Interviewer: The starting design is a nanobody against a halobacterial output domain-containing protein from Haloarculaceae, with both chains numbered sequentially.

Target: MPREPSDDDEQRGDPPGIVRAQIEPRSETADNEFLELVARLEGVDTTELPSLYREVNHTIENLFKTPPSSAAQMEVAFSYSGYRVTIDQRGNVKLVRVDDSGTA

Starting nanobody: QVQLQESGGGLVQAGGSLKLSCTASGLTSNNHIMGWFRQIARKKREFVASIIIIRDKTNYLDSVKGRFIISRDDAKNTLYLQMNSLKPEDTAVYYCAAMDITRPGNYFSEEDYWGQGTQVTVSS

A model of the two together, with the target as the first chain:
């Protein structure tokens, strides 16, 4: 079957393995909000997740602390806890679940 | 505009099996955890089983583990509960529920989506 129908609105649903969420774009809280989001998706407590600092350092914090101009529309992308993650300057989060059998 | 409708309840002998269905309309994203709860009259609703959609990860009440199987059909937007080896203590009204897990908050609160319930009666 080809990729999901080209209409990407929420009424048709995202393809399996993709989740979109929103966190506050604030350097002081973004790491914790992101960890809590992943914990809910994984069905675990945040203490069971890999160390965010060890995996991605201050990347999320810095995205919001010293953002480039709005025209740059900066995004950060990284892998964390079995997800390929993209976060933009407005706090939009996209998580794509990565199949352990040989992807990313 | 999310609506959940349970079906498949009924009367069954102890040791028997029953399969509940929950059709979800208006639920269009991978952002949810779905679950089954049950309630005996005048008691609080009891968690039975859940599935985190994005992870296909299930969780079960200890007393039903190994007997009940939660599953879903993405194409039909339908959640199932296969109930095997039924016991009289499984008699209850069974409710389907859904919650958006991308938002913080308590799991399966009054603000989340609930069906109207379907009666399961297990005779001894």
């Amino acid at each position: 079957m080809p990729r999901e129908p080209s209409d990407d609105d929420e009424q048709r649903g995202d393809p399996p393995g993709i989740v979109r969420a929103q966190i506050e774009p604030r350097s002081e809280t973004a790491d914790n909000e992101f960890l809590e989001l992943v914990a809910r998706l994984e069905g675990v407590d945040t203490t069971e997740l890999p160390s965010l600092y060890r995996e991605v350092n201050h990347t999320i914090e810095n995205l919001f602390k010293t953002p480039p101009s709005s025209a740059a529309q900066m995004e950060v992308a990284f892998s964390y806890s079995g997800y390929r993650v993209t976060i933009d300057q407005r706090g939009n989060v996209k998580l794509v679940r990565v199949d352990d059998s040989g992807t990313a | 505009q999310v609506q959940l409708q349970e079906s498949g309840g009924g009367l069954v002998q102890a040791g028997g099996s029953l399969k509940l269905s929950c059709t979800a309309s208006g639920l269009t994203s991978n952002n949810h955890i779905m679950g089954w709860f049950r309630q005996i009259a005048r008691k609080k609703r009891e968690f039975v089983a859940s599935i985190i959609i994005i992870r296909d990860k299930t969780n079960y009440l200890d007393s039903v583990k190994g007997r009940f199987i939660i599953s879903r059909d993405d194409a039909k937007n339908t959640l199932y509960l296969q109930m095997n080896s039924l016991k009289p203590e499984d008699t209850a009204v069974y409710y389907c529920a859904a919650m958006d897990i991308t938002r913080p908050g308590n799991y399966f609160s009054e603000e989340d989506y609930w069906g109207q319930g379907t009666q399961v009666t297990v005779s001894s």

How does it sit?

Designer: All the structures and binding effects here are model predictions, not experimental findings. In the binder's CDR1, N30 and N31 hydrogen-bond to target backbone at P15, I18 and R20. CDR2 covers the target's V19 and helical L41 and forms a salt bridge with its E42. CDR3 lies along the same helix, around target L37 and R40.

Interviewer: Is N31L/I52R/T102L expected to increase affinity for the target?

Designer: No, a large decrease is expected, with no reliable pose. Binder N31 loses the amide that bonds to target R20, a charge replaces I52 against target L41, and T102 grows beside target A21 and L37. Any of these could be responsible.

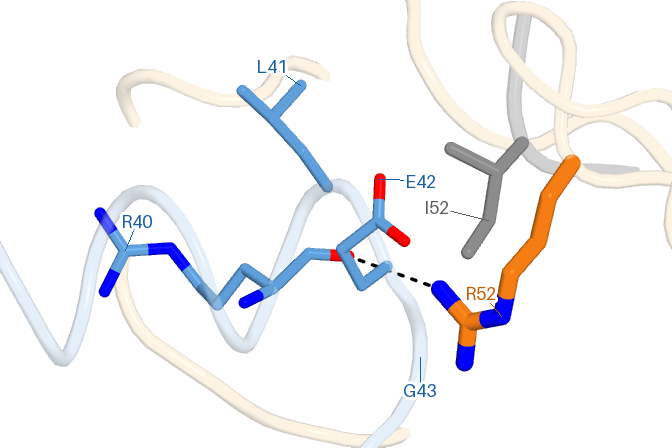
I52R near target R40, L41 and E42, with the old side chain gray, the new one orange and target residues blue. Here and below, any dashes link polar atoms that lie close in one sampled model; the text goes by what most predictions agree on, which may be fewer bonds.

Interviewer: Does N31I/R55Y/K57R outperform the running best, the starting design?

Designer: No, it is predicted to underperform badly, and its placement is uncertain. Tyrosine cannot keep binder R55's salt bridge to target E42, nor isoleucine N31's hydrogen bond. Arginine keeps K57's charge but may meet the backbone of target E42 and G43 differently.

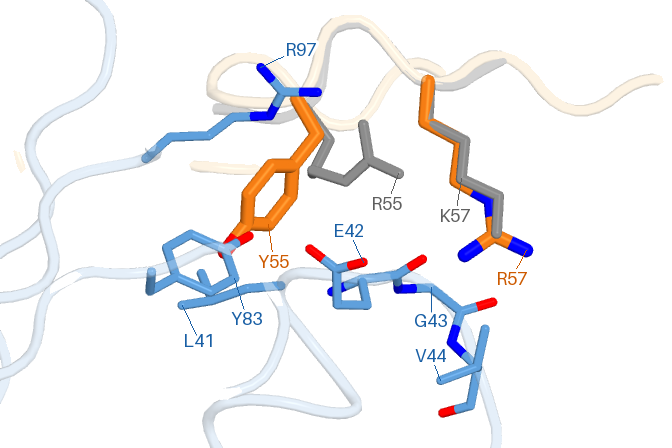
R55Y and K57R laid onto the earlier pose, near target E42, G43 and R97.

Interviewer: Can you tell me whether R55K/I101W/P104D improves or worsens binding?

Designer: It worsens predicted binding greatly, leaving no dependable pose. Lysine preserves the charge facing target E42, but tryptophan may be too bulky where binder I101 rests on target R40 and L41. Aspartate also removes the rigidity of P104, which only grazes R40.

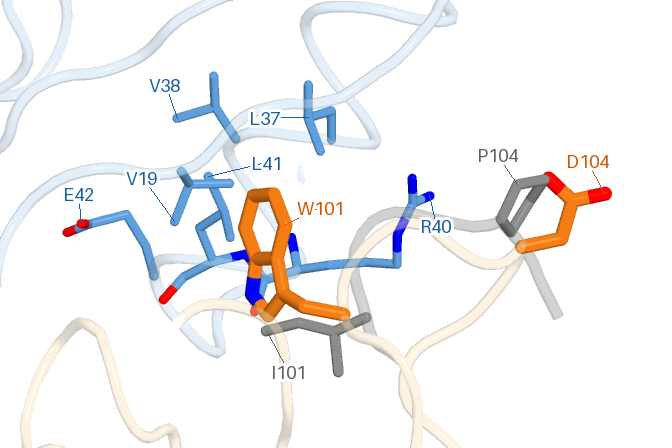
I101W and P104D laid onto the earlier pose, near target L37, R40 and L41.

Interviewer: Explain how K57A/I101D changes binding.

Designer: It erodes modelled binding severely, and no pose is convincing. Alanine cannot make binder K57's hydrogen bonds. Aspartate might seem a partner for target R40, but it puts a charge where I101 covers the hydrophobic target L41.

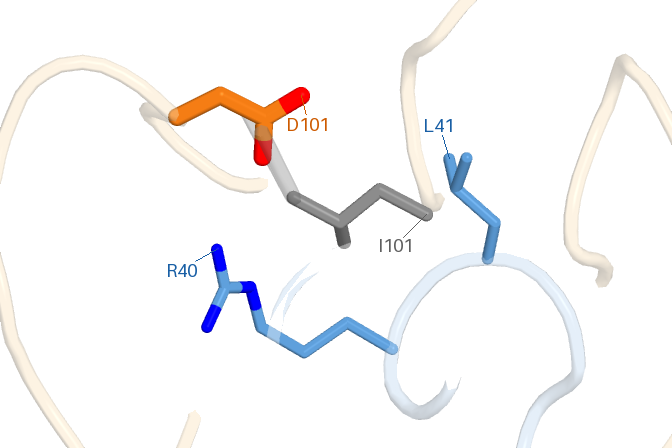
I101D laid onto the earlier pose, beside target R40 and L41.

Interviewer: Briefly: R55Y/I101V and binding?

Designer: Heavily impaired in the prediction, with the pose unresolved. The binder again gives up its charge opposite target E42, and valine offers less surface to target R40 and L41. I cannot separate the two effects.

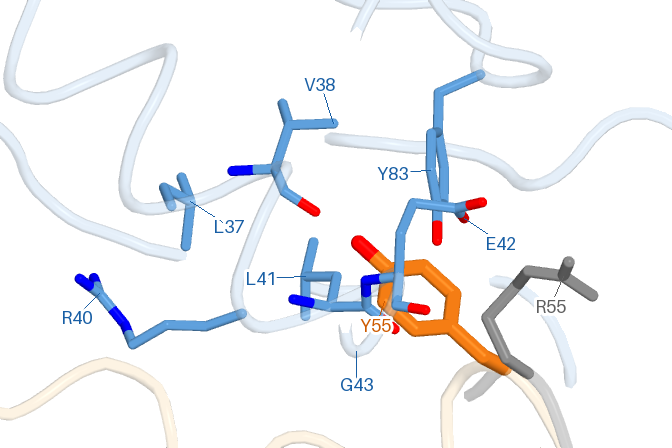
R55Y laid onto the earlier pose, near target L41, E42 and Y83.

Interviewer: Does N30P/N31L/K57R favour binding or disfavour it?

Designer: The model disfavours it and cannot place the binder with confidence. Both CDR1 amides that bond to the target backbone are gone, which plausibly loosens that loop, though the CDR2 edit may contribute.

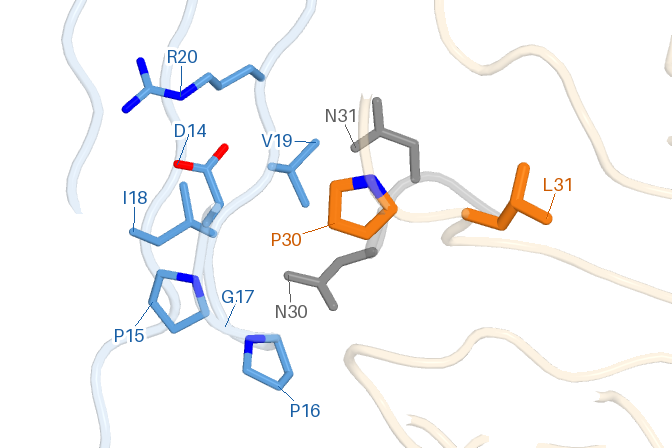
N30P and N31L beside target P15, I18 and R20.

Interviewer: Is I52V expected to increase affinity?

Designer: No, a large decrease is expected, without a trustworthy pose. Binder I52 rests on target L41, and valine is just one carbon smaller. Looser packing or a change in CDR2's shape is possible, but that contact hardly explains so large a drop.

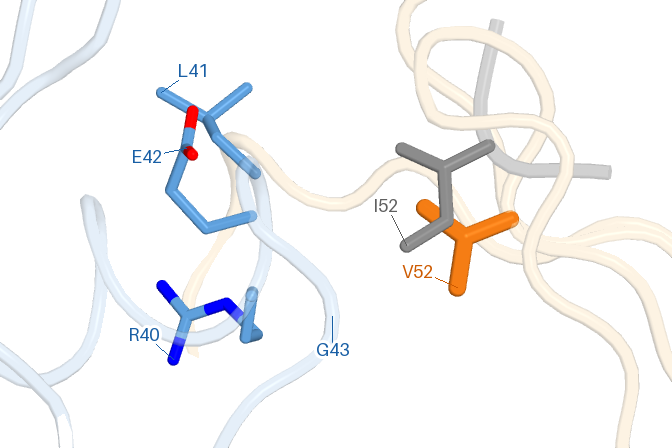
I52V near target R40, L41 and E42.

Interviewer: Does I54F outperform the running best?

Designer: No, it falls far behind in the prediction, with no clear placement. Binder I54 fits against target G17, V19 and L41. Phenylalanine is also hydrophobic, so I infer that shape matters here and the broad ring fits poorly.

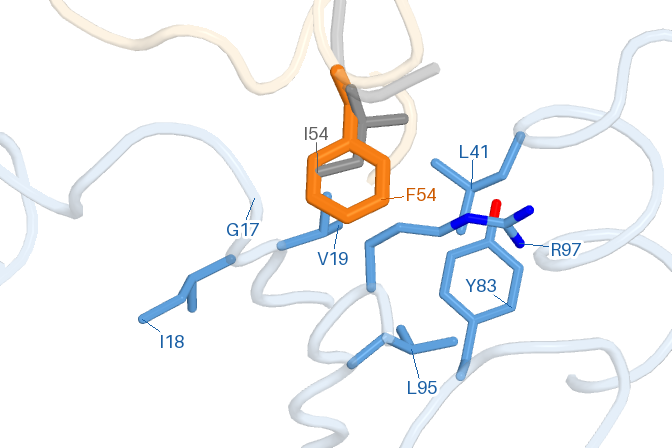
I54F among target G17, V19, L41 and Y83.

Interviewer: Does S29D/N30I/R103Y improve or worsen binding?

Designer: It worsens predicted binding, and the pose is doubtful. Binder S29 has no lasting contact, but aspartate adds negative charge near an acidic target stretch. Isoleucine cannot make N30's hydrogen bonds. R103 bonds to target R40 through its own backbone, which tyrosine could in principle still do.

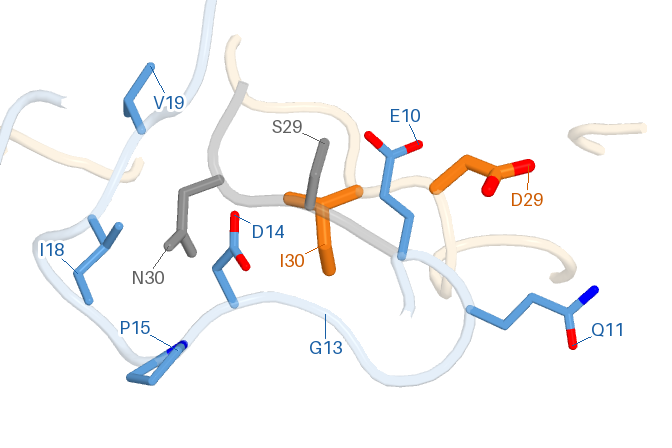
N30I and S29D laid onto the earlier pose, near target D14, P15 and I18.

Interviewer: How does N30R/I52P/P104A change binding?

Designer: It erodes computed binding sharply, and no firm pose emerges. A long arginine replaces the binder's short amide beside target P15 and I18, while proline may distort CDR2 next to target L41. Losing P104 could also loosen CDR3.

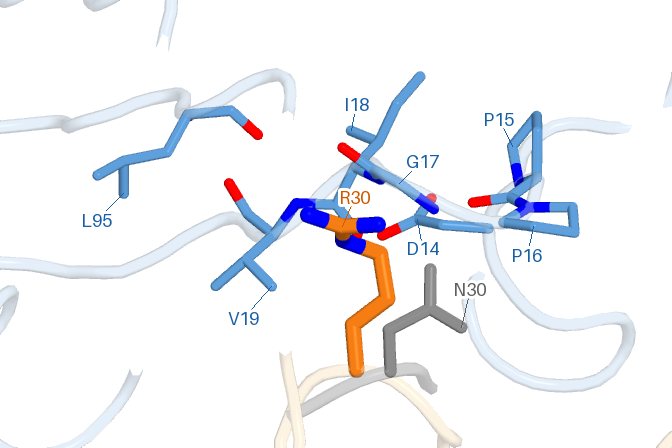
N30R laid onto the earlier pose, near target P15, P16 and I18.

Interviewer: Briefly: N31L and binding?

Designer: It impairs predicted binding. The hydrogen bond to target R20 disappears, leucine finds no stable contact, and the binder shifts. Its H32 now meets target V19, and I101 takes over from T102 against target L37, while N30 loses its bond to target I18. Leucine seems to unsettle how CDR1 sits.

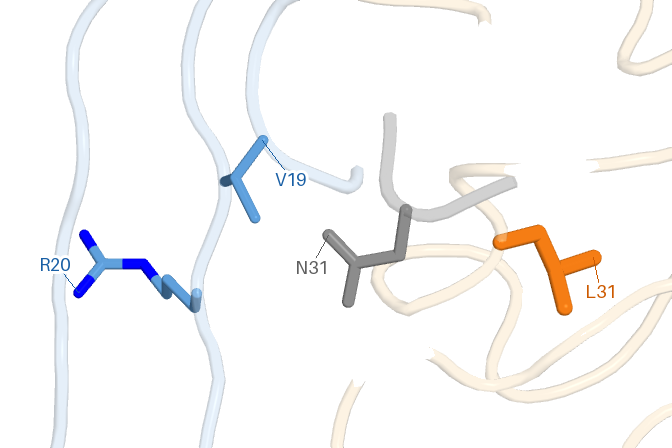
N31L beside target V19 and R20.

Interviewer: Does N30P favour binding or disfavour it?

Designer: The model strongly disfavours it and gives no credible pose. Proline removes the binder's bonds to target P15 and I18 and constrains the loop. It fares worse alone than with N31L/K57R, so these effects do not simply add.

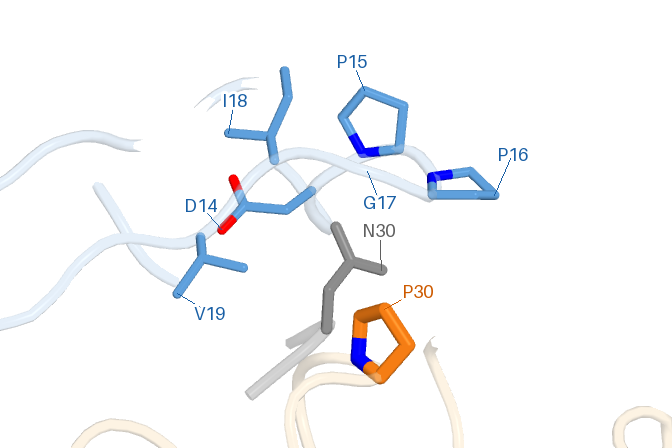
N30P near target P15, G17 and I18.

Interviewer: Is N30G expected to increase affinity?

Designer: Yes, an increase is expected, making this the running best. Glycine also gives up those hydrogen bonds and only brushes target P15, P16, I18 and V19, but binder I53 and D74 now settle against P16. Perhaps a tiny, flexible residue allows that adjustment. Lost hydrogen bonds alone therefore seem not to explain proline's result.

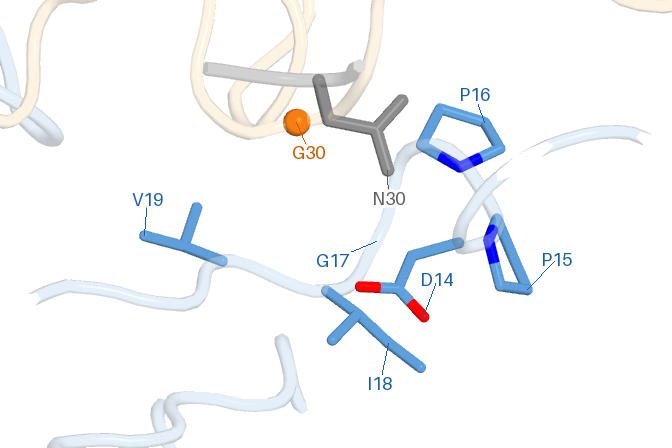
N30G near target P15, P16, I18 and V19.

Interviewer: Does M99R/I101L outperform the running best?

Designer: Yes, it is predicted to outperform, and both edits join N30G. In the N30G design, binder I101 packs only against target R40. Leucine reaches L41 too and keeps the backbone bond to R40, and binder R103 regains its own. Meanwhile, binder N31 loses its bond to target R20, I53 leaves target P16, and I54 leaves target I18. Leucine's fit is a plausible cause, but position 99 could act indirectly, though neither residue there holds a contact.

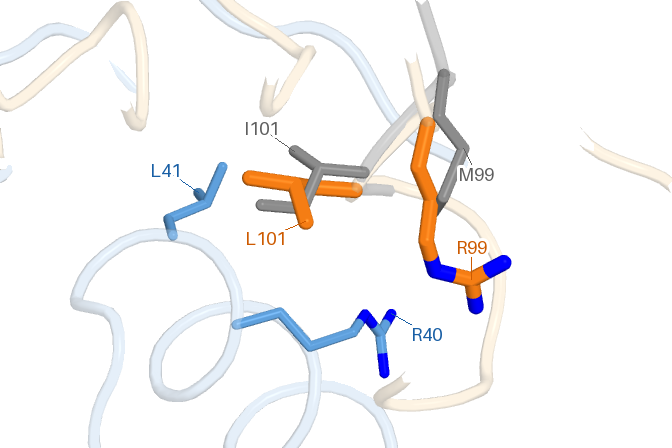
I101L and M99R, with target R40 and L41.

Interviewer: Does I52F/I54R/R55Y improve or worsen binding?

Designer: It worsens modelled binding considerably, with no secure pose. Binder I52, now only skimming the target, gains bulk. Arginine replaces I54 against hydrophobic target V19, L41 and Y83, close to positively charged R97. The salt bridge to target E42 also loses its binder partner.

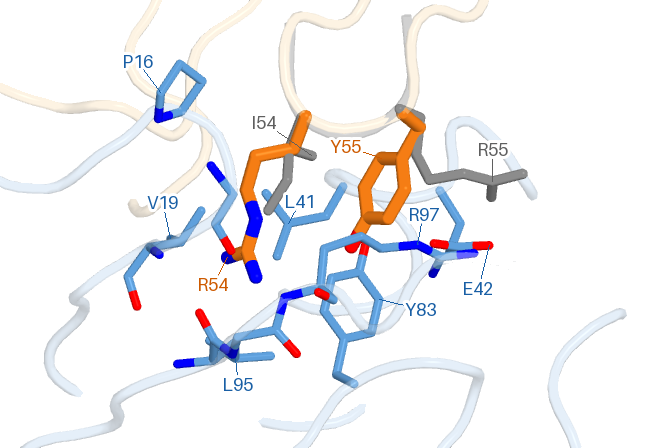
R55Y and I54R laid onto the earlier pose, near target V19, L41, E42 and R97.

Interviewer: Explain briefly how L101R/P104K changes binding.

Designer: It erodes predicted binding greatly, and the placement is unreliable. Two positive charges arrive near target R40, one replacing the binder leucine that covers R40 and L41. Repulsion and lost packing are both plausible.

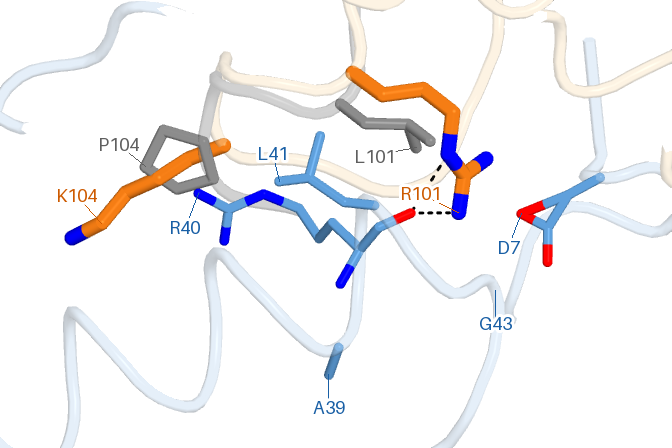
L101R and P104K near target R40 and L41.

Interviewer: Briefly: G30N/N31S/Y107S and binding?

Designer: Predicted binding improves, and this becomes the running best. Restoring binder N30 brings back the bonds to target P15 and I18, and binder T28 gains a backbone-to-backbone bond with target D14. S31 rests on target V19 as N31 did, and position 107 has no persistent contact before or after. The smaller serine may help CDR1 settle, but no mutant isolates it.

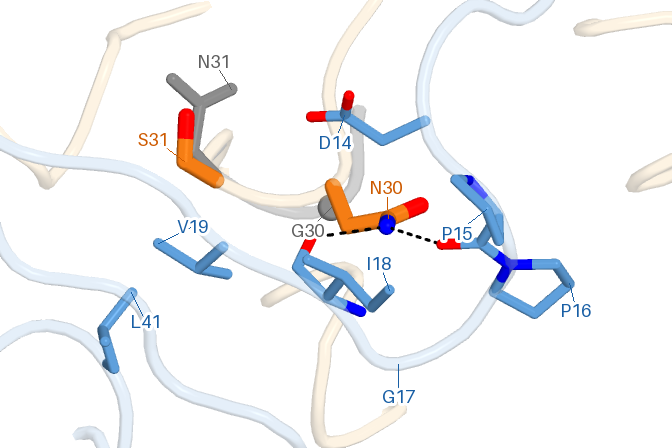
G30N and N31S near target P15, I18 and V19.

Interviewer: Does I54Q/R55P favour binding or disfavour it?

Designer: The prediction strongly disfavours it, with no well-defined pose. Glutamine brings a polar group to where binder I54 meets target V19 and L41. Proline removes the salt bridge to target E42 and may bend CDR2.

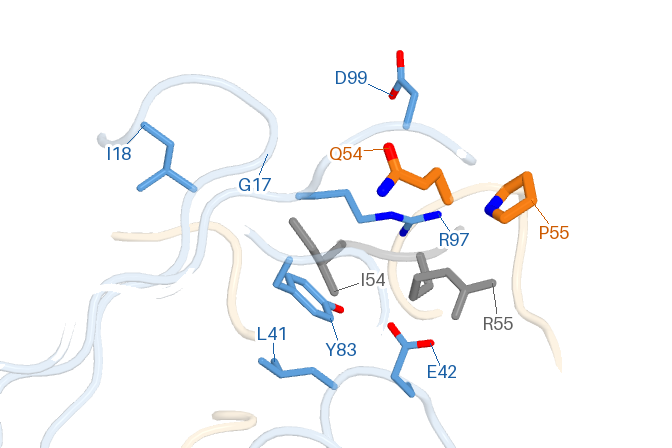
I54Q and R55P laid onto the earlier pose, near target L41, E42 and R97.

Interviewer: Which design is best overall?

Designer: The one carrying N31S/M99R/I101L/Y107S, with position 30 back to asparagine. It is predicted to bind far better than the start, and its modelled interface is confident.

Its sequence: QVQLQESGGGLVQAGGSLKLSCTASGLTSNSHIMGWFRQIARKKREFVASIIIIRDKTNYLDSVKGRFIISRDDAKNTLYLQMNSLKPEDTAVYYCAARDLTRPGNSFSEEDYWGQGTQVTVSS

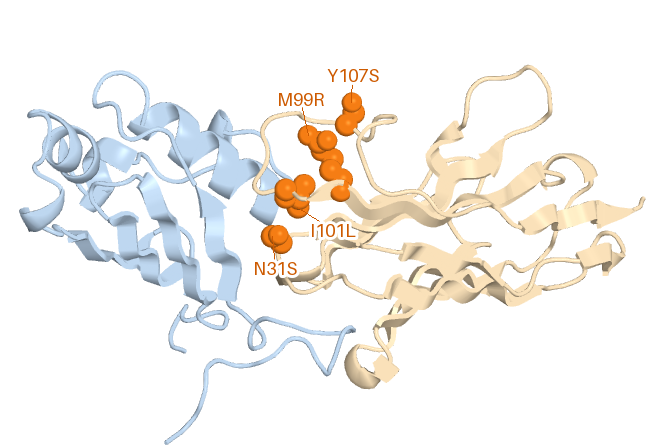
The whole final complex, with the target pale blue, the binder pale orange and side chains that differ from the start as orange spheres.

Interviewer: What does this target want from a binder?

Designer: The predictions favour a CDR1 that follows the target backbone from D14 to I18, with binder T28 and N30 supplying hydrogen bonds and a small, polar S31 against target V19. Glycine also works at 30. They favour branched hydrophobic side chains around target L41, with I54 and L101 on the binder, and isoleucine retained at 52.

Binder R55 pairs with target E42 despite the nearby positive R97, and K57 bonds to the backbone of E42 and G43. Keeping both looks prudent, though neither is edited alone. In CDR3, binder T102 rests on target A21 and L37, while the backbone at 101 and 103 holds target R40.

The clearest things to avoid in the binder are proline at 30, leucine at 31, valine at 52 and phenylalanine at 54. Charged residues at 52, 54 or 101, and tryptophan at 101, also look unfavourable, but that evidence comes only from combined edits.